The starting design is an antibody Fv that sits across two helices and the neighboring loops and strands of NapD, a NapA signal peptide-binding chaperone from Planctomycetota. Every structure and binding effect described here is a computational prediction, not a measurement.

Target: MPISGLVITFDQTFDDVGETIAMLRSEPTIEIGARDEQQCAIVVDTPSKADDKKIYQWVQDLPGVASIQIAFVGFDDEAIADSSSTTDSAD

Starting design: VH: QVQLVQSGAEVKKPGASVKVSCKASGYTFTDSNINWVRQAPGQGLEWMGWIDPEYGVTNYAQKVQGRVTMTADTSTSTAYMDLRSLRSDDTAVYYCARLGTGLRRRAIDVWGQGTTVTVSS VL: DIVMTQTPLSLSVTPGQPASISCKSSQSAETPFGVNALYWYLQKPGQPPQLLIYKASNRASGVPDRFSGSGSGTDFTLKISRVEAEDVGIYYCMQGIGMQYTFGQGTKVEIK

Modelled complex:
């Protein structure tokens, strides 16, 4: 299952960054990371490579998104899933 | 420890307004939406809306659209819900609750203690 | 408008016996990205709700493994393999689609 790090760059003239951030926050596969006025880092965790491609395209089409840079791509270990991974992460 | 602490109980007359506060601590207030959920006596939970404290973006449930305003004060880490033109059927416990952080958790996870609002003539 | 329908609305269980709660949504809780935005909460008497299950089947921190969630799309189930006295309360499913949240009407679980 892929975990992808993306850096979103917003169009410099776009005024409604907060609306696009709200859309990102509403998506259960996305965690928002470091950001400034022009860029927003996100982490995306989907069940499959096909779903990872779908969400990449969806993010690219969000209002005000000028570009996306892929910072990393990784995978969850399937052995962790076998051990019942319901223990929480301390946040 | 993540905590949401709400203002005290309110008694109001029909037509008045109420403003409930929700003070956050134990996390970065601007990282997470604050949701408002109410529960009438003996009834289920009803989502009212959320606010993104960083940008002030709000989304309200259709049933309360036009009567509710949600705001946030980042300098005090406090969210507010203002409900106007109160009716007797607005009598409820009002909860604030945050959207959880962390990749595996994307859920409303921490709730305030609730604020009882009674609307009676 | 999304409607979440829970059945049964009330459930009386002999201690140690299983319980099962159904939640049906009028619209799919599955996002286009393969995740079910479906959640279960327990509201114990006199307390605010607490999260039990997130993303249909994942137990929240500290939730005993006798609780399990399953289902996808429009049909979801919460199961308690052996009901204990501390499990008494009202169980709610919740859907988080379209930047909105919708609760089911609740299922009251009691010990007989």

Numbering runs sequentially along each chain. The heavy-chain loops CDR-H1 and CDR-H2 gather around target Arg25 and the helix carrying it, while CDR-H3 reaches target Glu31, Val43 and Asp45. The light chain covers the target's Pro28 loop and extends to the helix bearing Trp58. Each variant is built from the best design so far, the incumbent, and compared with it.

## Variant 1: two aromatics

Heavy-chain Tyr55→Thr/light-chain Phe33→Tyr alters rings on both chains. The tyrosine rests on target Val17, Gly18 and Ile21, the phenylalanine on target Glu27, Lys54, Ile55 and Trp58. The pair is computed to be strongly unfavorable. No reliable binding arrangement emerges, perhaps because threonine is too small to cover the tyrosine's patch.

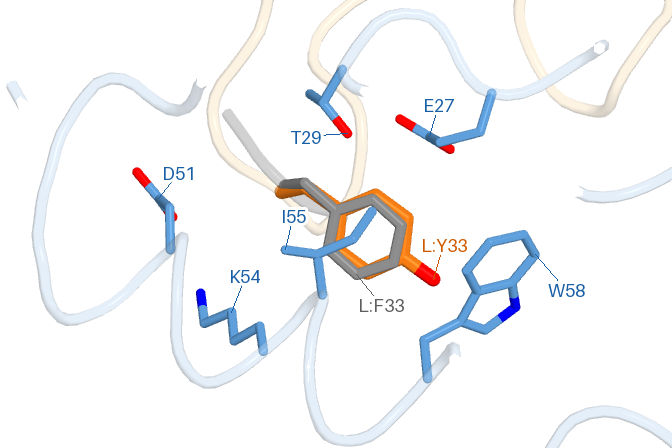
Light-chain Phe33→Tyr near target Glu27, Lys54, Ile55 and Trp58, with the old side chain gray, the new one orange and target residues blue. Throughout, dashed lines are the polar contacts of just the one model drawn; the text counts only contacts that most of the models share.

## Variant 2: histidine and phenylalanine

In heavy-chain Asn33→His/Tyr55→Phe, the outgoing asparagine hydrogen-bonds to target Arg25, and the tyrosine covers target Val17, Gly18 and Ile21. The result is computed to be strongly favorable and becomes the incumbent.

The histidine lies against target Ala22, Arg25 and Ser26 and hydrogen-bonds to the Ala22 backbone, while the phenylalanine retains target Gly18 and Ile21. A snugger fit along the helix is the likely benefit, though neither mutation can be credited alone.

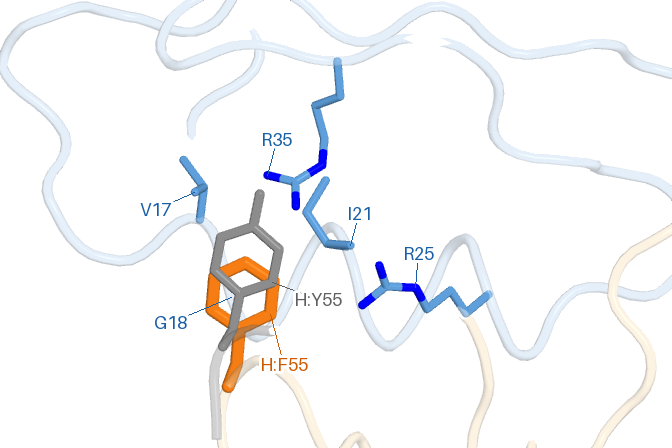
Heavy-chain Tyr55→Phe beside target Val17, Gly18 and Ile21.

## Variant 3: larger side chains

Heavy-chain Asp52→Trp/light-chain Gly34→Tyr replaces an aspartate that touches target Ala22 and forms a salt bridge with target Arg25, plus a glycine that grazes target Pro47 and Asp51. This is computed to be highly unfavorable, and the Fv cannot be placed with confidence. Lost charge pairing and crowding are both plausible causes.

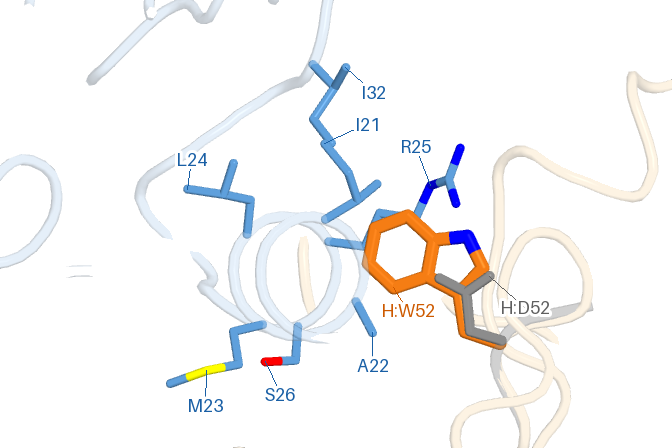
Heavy-chain Asp52→Trp, laid onto the earlier design's pose, near target Ala22 and Arg25.

## Variant 4: neighboring rings

Heavy-chain His33→Phe/Asp52→Tyr changes two residues that both contact target Ala22 and Arg25. The effect is computed to be strongly unfavorable, leaving no dependable model of the complex. This pocket probably needs polar partners: phenylalanine cannot make the histidine's hydrogen bond, nor tyrosine the aspartate's salt bridge.

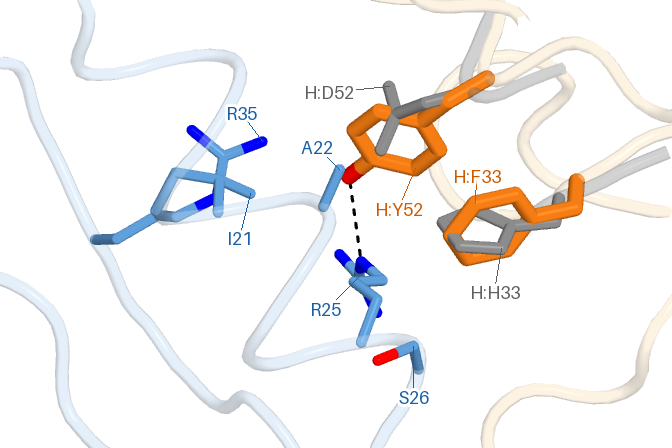
Heavy-chain His33→Phe/Asp52→Tyr around target Ala22, Arg25 and Ser26.

## Variant 5: the CDR-L1 edge

Light-chain Gly34→Asp/Tyr39→Val involves marginal contacts, the glycine's with target Pro47 and Asp51 and the tyrosine's with target Pro28. Together the mutations are computed to be unfavorable. Neither new residue holds a steady contact, the Fv shifts, and light-chain Phe33 loses target Lys54 and Ile55. The original residues may help position the loop.

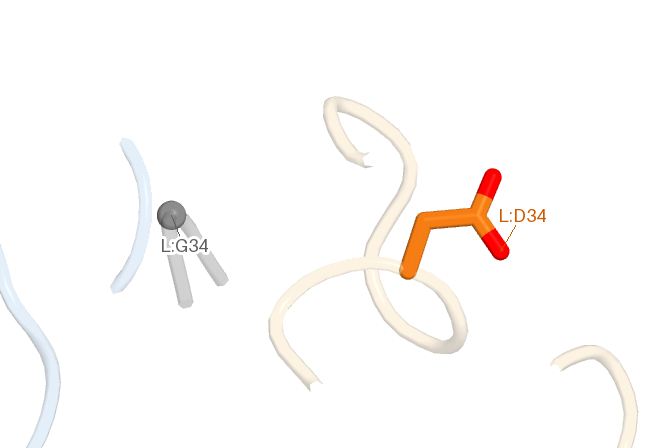
Light-chain Gly34→Asp, with the old binder laid onto the new pose and no target residue close enough to draw.

## Variant 6: trading ring and branch

Next comes heavy-chain Phe55→Leu/Leu103→Tyr. The phenylalanine covers target Gly18 and Ile21, and the leucine nestles among target Thr29, Ile30, Glu31, Val43 and Asp45. The exchange is computed to be very unfavorable, and no trustworthy placement results. Leucine may cover the helix poorly, tyrosine may overfill the site on the strands, or both.

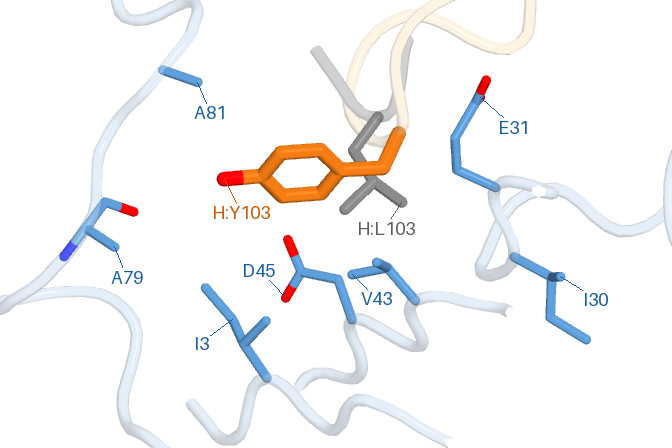
Heavy-chain Leu103→Tyr near target Ile30, Glu31, Val43 and Asp45.

## Variant 7: within CDR-H3

Heavy-chain Gly100→Asn/Arg106→Phe replaces a glycine with no lasting target contact and an arginine that touches target Pro28 and hydrogen-bonds to the backbone of target Arg25 and Ile30. Computed to be favorable, this variant takes over as the incumbent.

The phenylalanine lies along target Arg25, Ser26, Glu27 and Pro28, and heavy-chain Thr101 now meets target Arg25. Broader packing may outweigh the lost hydrogen bonds. The asparagine makes no steady contact but could influence the loop's shape.

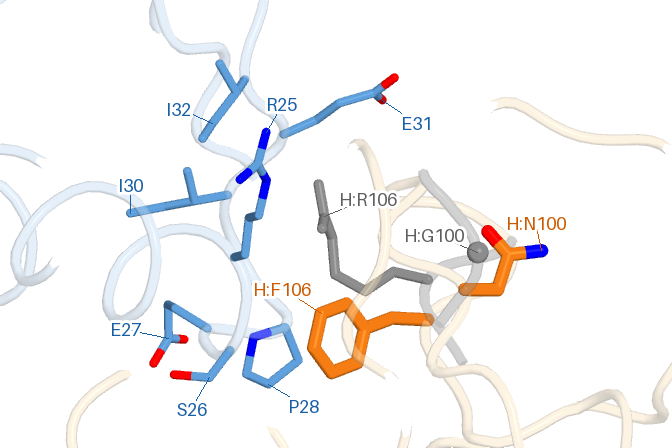
Heavy-chain Gly100→Asn/Arg106→Phe with target Arg25, Ser26, Glu27 and Pro28.

## Variant 8: two amides

In heavy-chain Arg105→Asn/light-chain Met99→Gln, the arginine has no stable target partner, while the methionine leans on target Met23 and Ser26. The change is computed to be roughly neutral, so the incumbent stays. Glutamine keeps only target Ser26, suggesting that the other contact is dispensable.

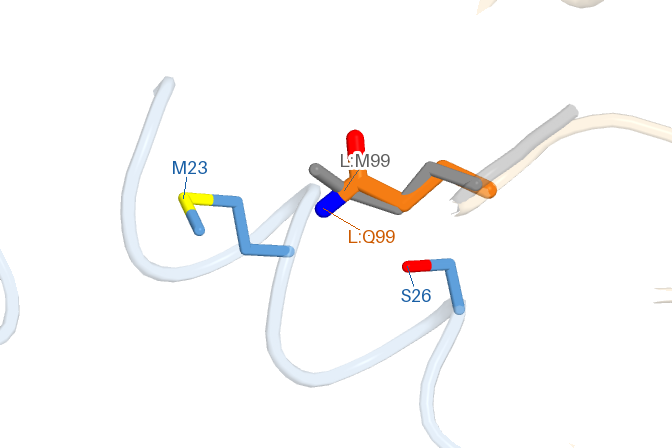
Light-chain Met99→Gln beside target Met23 and Ser26.

## Variant 9: serine and alanine

Heavy-chain Ser32→His/light-chain Ala37→Val enlarges two residues that do not consistently reach the target. It is computed to make little difference and is not kept. The valine reaches target Pro28, but heavy-chain His33 loses target Ala22 and heavy-chain Thr30 loses its hydrogen bond to target Arg25. Gains and losses may cancel.

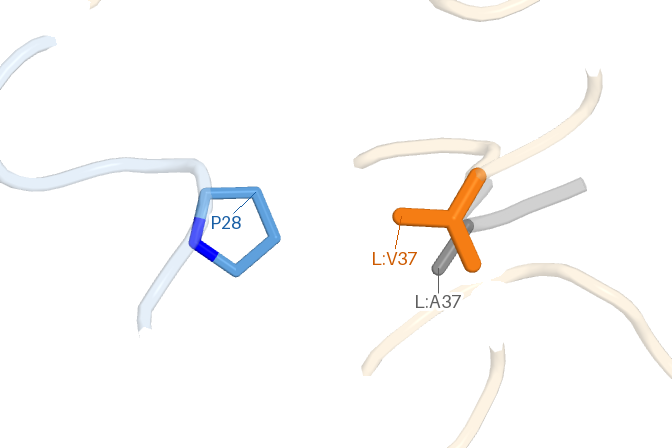
Light-chain Ala37→Val next to target Pro28.

## Variant 10: glutamate and alanine

Light-chain Glu30→Leu/Ala37→Val also starts from residues without steady target contacts. This pairing is computed to be unfavorable. The valine again meets target Pro28, the same heavy-chain contacts disappear, and the leucine finds no partner. The contacts do not explain the difference from variant 9.

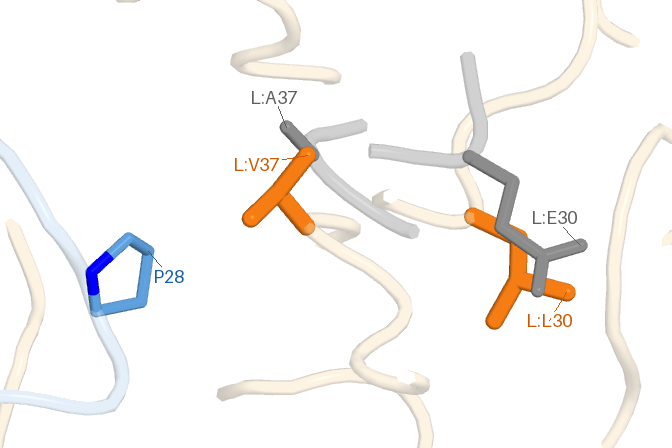
Light-chain Glu30→Leu/Ala37→Val with target Pro28.

## Variant 11: within CDR-H2

Heavy-chain Asp52→Glu/Phe55→Ser lengthens the acid paired with target Arg25 and replaces the ring lying on target Gly18, Ile21 and Arg35. The outcome is computed to be strongly unfavorable.

Glutamate preserves the salt bridge, but serine only brushes target Ala22, and heavy-chain Thr30 and His33 lose their hydrogen bonds to the target. Charge pairing alone seems insufficient: the missing ring, the longer acid or both may spoil the fit.

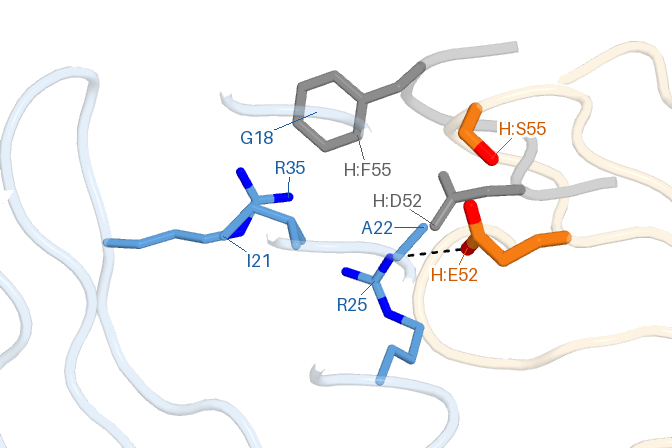
Heavy-chain Asp52→Glu/Phe55→Ser near target Gly18, Ile21, Ala22 and Arg25.

## Variant 12: a charge and a hydroxyl

Heavy-chain Gly102→Arg/light-chain Phe33→Tyr changes a glycine that skims target Glu31 and the ring against target Glu27, Lys54, Ile55 and Trp58. The pair is computed to be about neutral, and the incumbent stands.

The arginine forms a salt bridge with target Glu31, and the tyrosine keeps the ring's contacts. This tolerance points to heavy-chain Tyr55→Thr as the likelier problem in variant 1, although the backgrounds differ.

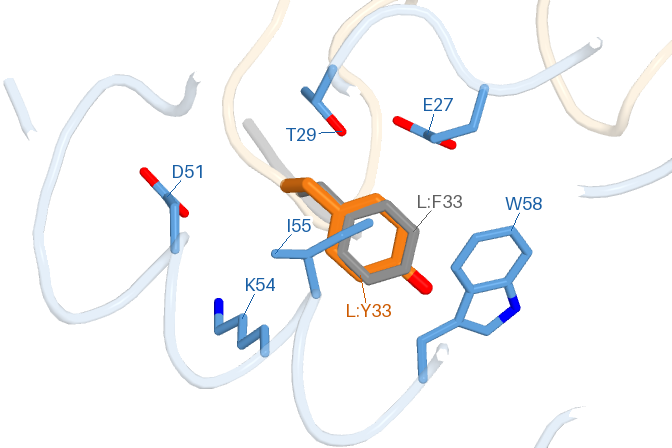
Light-chain Phe33→Tyr among target Glu27, Lys54, Ile55 and Trp58.

## Variant 13: two aspartates

Heavy-chain Phe55→Asp/light-chain Thr31→Asp replaces the ring on target Gly18, Ile21 and Arg35, along with a threonine just within reach of target Pro28. The combination is computed to be highly unfavorable, with no credible bound structure. A short, charged side chain probably suits the ring's largely nonpolar patch poorly, though the light-chain mutation may contribute.

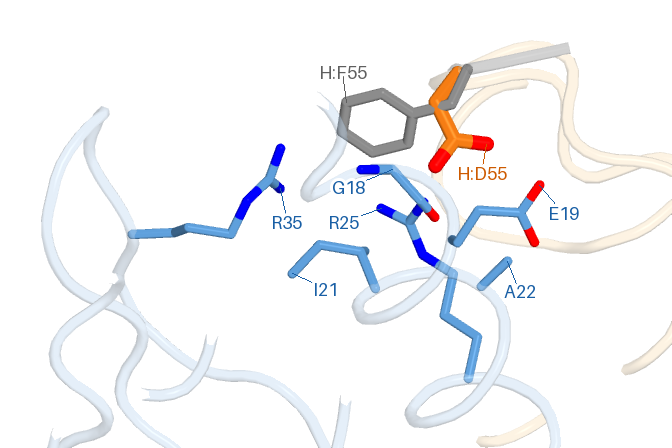
Heavy-chain Phe55→Asp, laid onto the earlier design's pose, near target Gly18, Ile21 and Arg35.

## Variant 14: glycine and proline

In heavy-chain Gly102→Asp/light-chain Pro32→Leu, the glycine grazes target Glu31 and the proline grazes target Asp51 and Lys54. The effect is computed to be negligible, so neither mutation is kept. The leucine stays peripheral, while the aspartate sits near the like-charged target Glu31. With either charge apparently tolerated here, solvent may be screening the interaction.

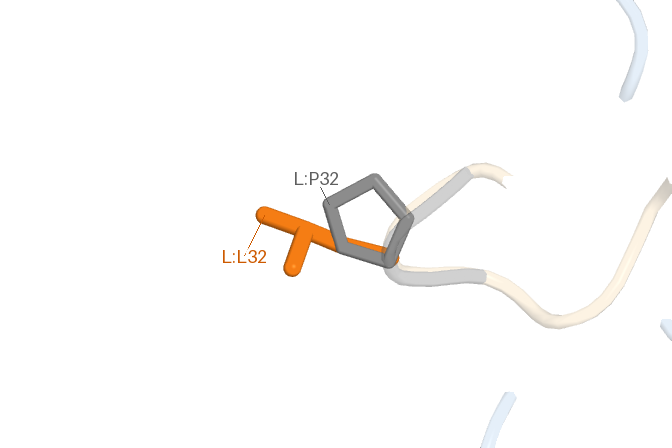
Light-chain Pro32→Leu, with no target residue near enough to draw.

## Variant 15: a charge reversal

Heavy-chain Glu54→Arg/light-chain Val35→Gln replaces an acid bridging target Arg25 and Arg35 and a valine resting on target Thr29 and Pro47. This variant is computed to be strongly unfavorable.

The glutamine keeps target Thr29 and hydrogen-bonds to the backbone of target Asp45, but the new arginine presses against target Arg35. Trading salt bridges for repulsion is probably the main cost.

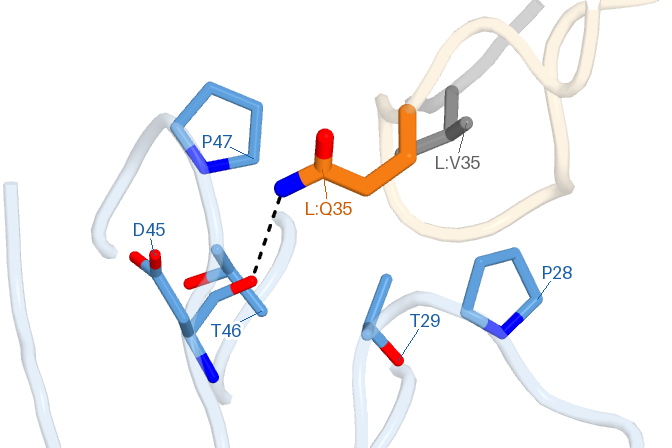
Light-chain Val35→Gln near target Thr29, Asp45 and Pro47.

## Variant 16: lysine and tryptophan

Light-chain Gly34→Lys/Met99→Trp enlarges the glycine at the fringe of target Pro47 and Asp51 and the methionine on target Met23 and Ser26. These mutations are computed to be unfavorable.

The tryptophan adds contact with target Trp58, and the lysine settles against target Pro47 and Asp51, close to target Lys54. Repulsion may offset the extra packing. The loop may also need glycine's flexibility, which would fit variants 3 and 5.

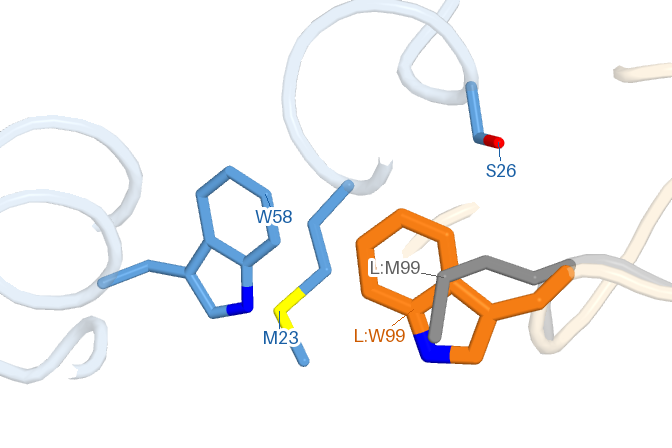
Light-chain Met99→Trp with target Met23, Ser26 and Trp58.

## What NapD wants from a binder

The best design is variant 7, carrying heavy-chain Asn33→His/Tyr55→Phe/Gly100→Asn/Arg106→Phe. It is computed to be strongly favorable relative to the start, and its interface is predicted with confidence.

Final design: VH: QVQLVQSGAEVKKPGASVKVSCKASGYTFTDSHINWVRQAPGQGLEWMGWIDPEFGVTNYAQKVQGRVTMTADTSTSTAYMDLRSLRSDDTAVYYCARLNTGLRRFAIDVWGQGTTVTVSS VL: DIVMTQTPLSLSVTPGQPASISCKSSQSAETPFGVNALYWYLQKPGQPPQLLIYKASNRASGVPDRFSGSGSGTDFTLKISRVEAEDVGIYYCMQGIGMQYTFGQGTKVEIK

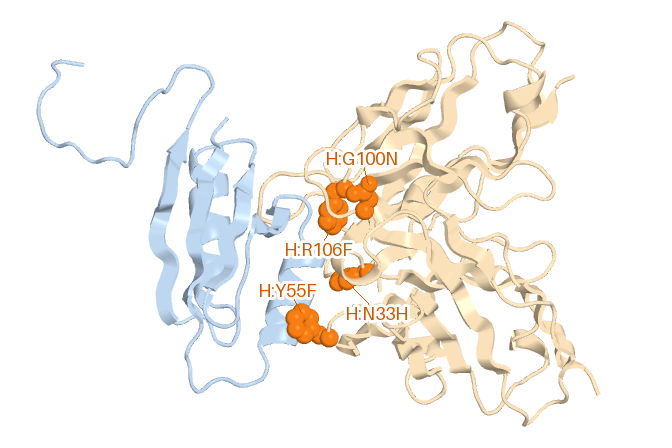
The final complex, with the target pale blue, the binder pale orange and side chains that differ from the start as orange spheres.

The predictions favor a closely fitted polar pocket around target Arg25: histidine at heavy-chain 33, aspartate at heavy-chain 52 and, at heavy-chain 54, an acid that also reaches target Arg35.

Around that pocket, they favor aromatic and nonpolar packing. Heavy-chain Phe55 covers target Gly18 and Ile21, heavy-chain Phe106 follows the target from Arg25 to Pro28, and heavy-chain Leu103 fits against the strands. Phenylalanine or tyrosine serves at light-chain 33, beside target Trp58. Heavy-chain 102 and 105 appear more permissive.

Because the mutations come in pairs, these individual preferences are inferences. Still, the predictions argue against removing the ring at heavy-chain 55, crowding heavy-chain 52, making heavy-chain 54 positive or replacing light-chain Gly34. They favor preserving the central fit over collecting extra contacts at the rim.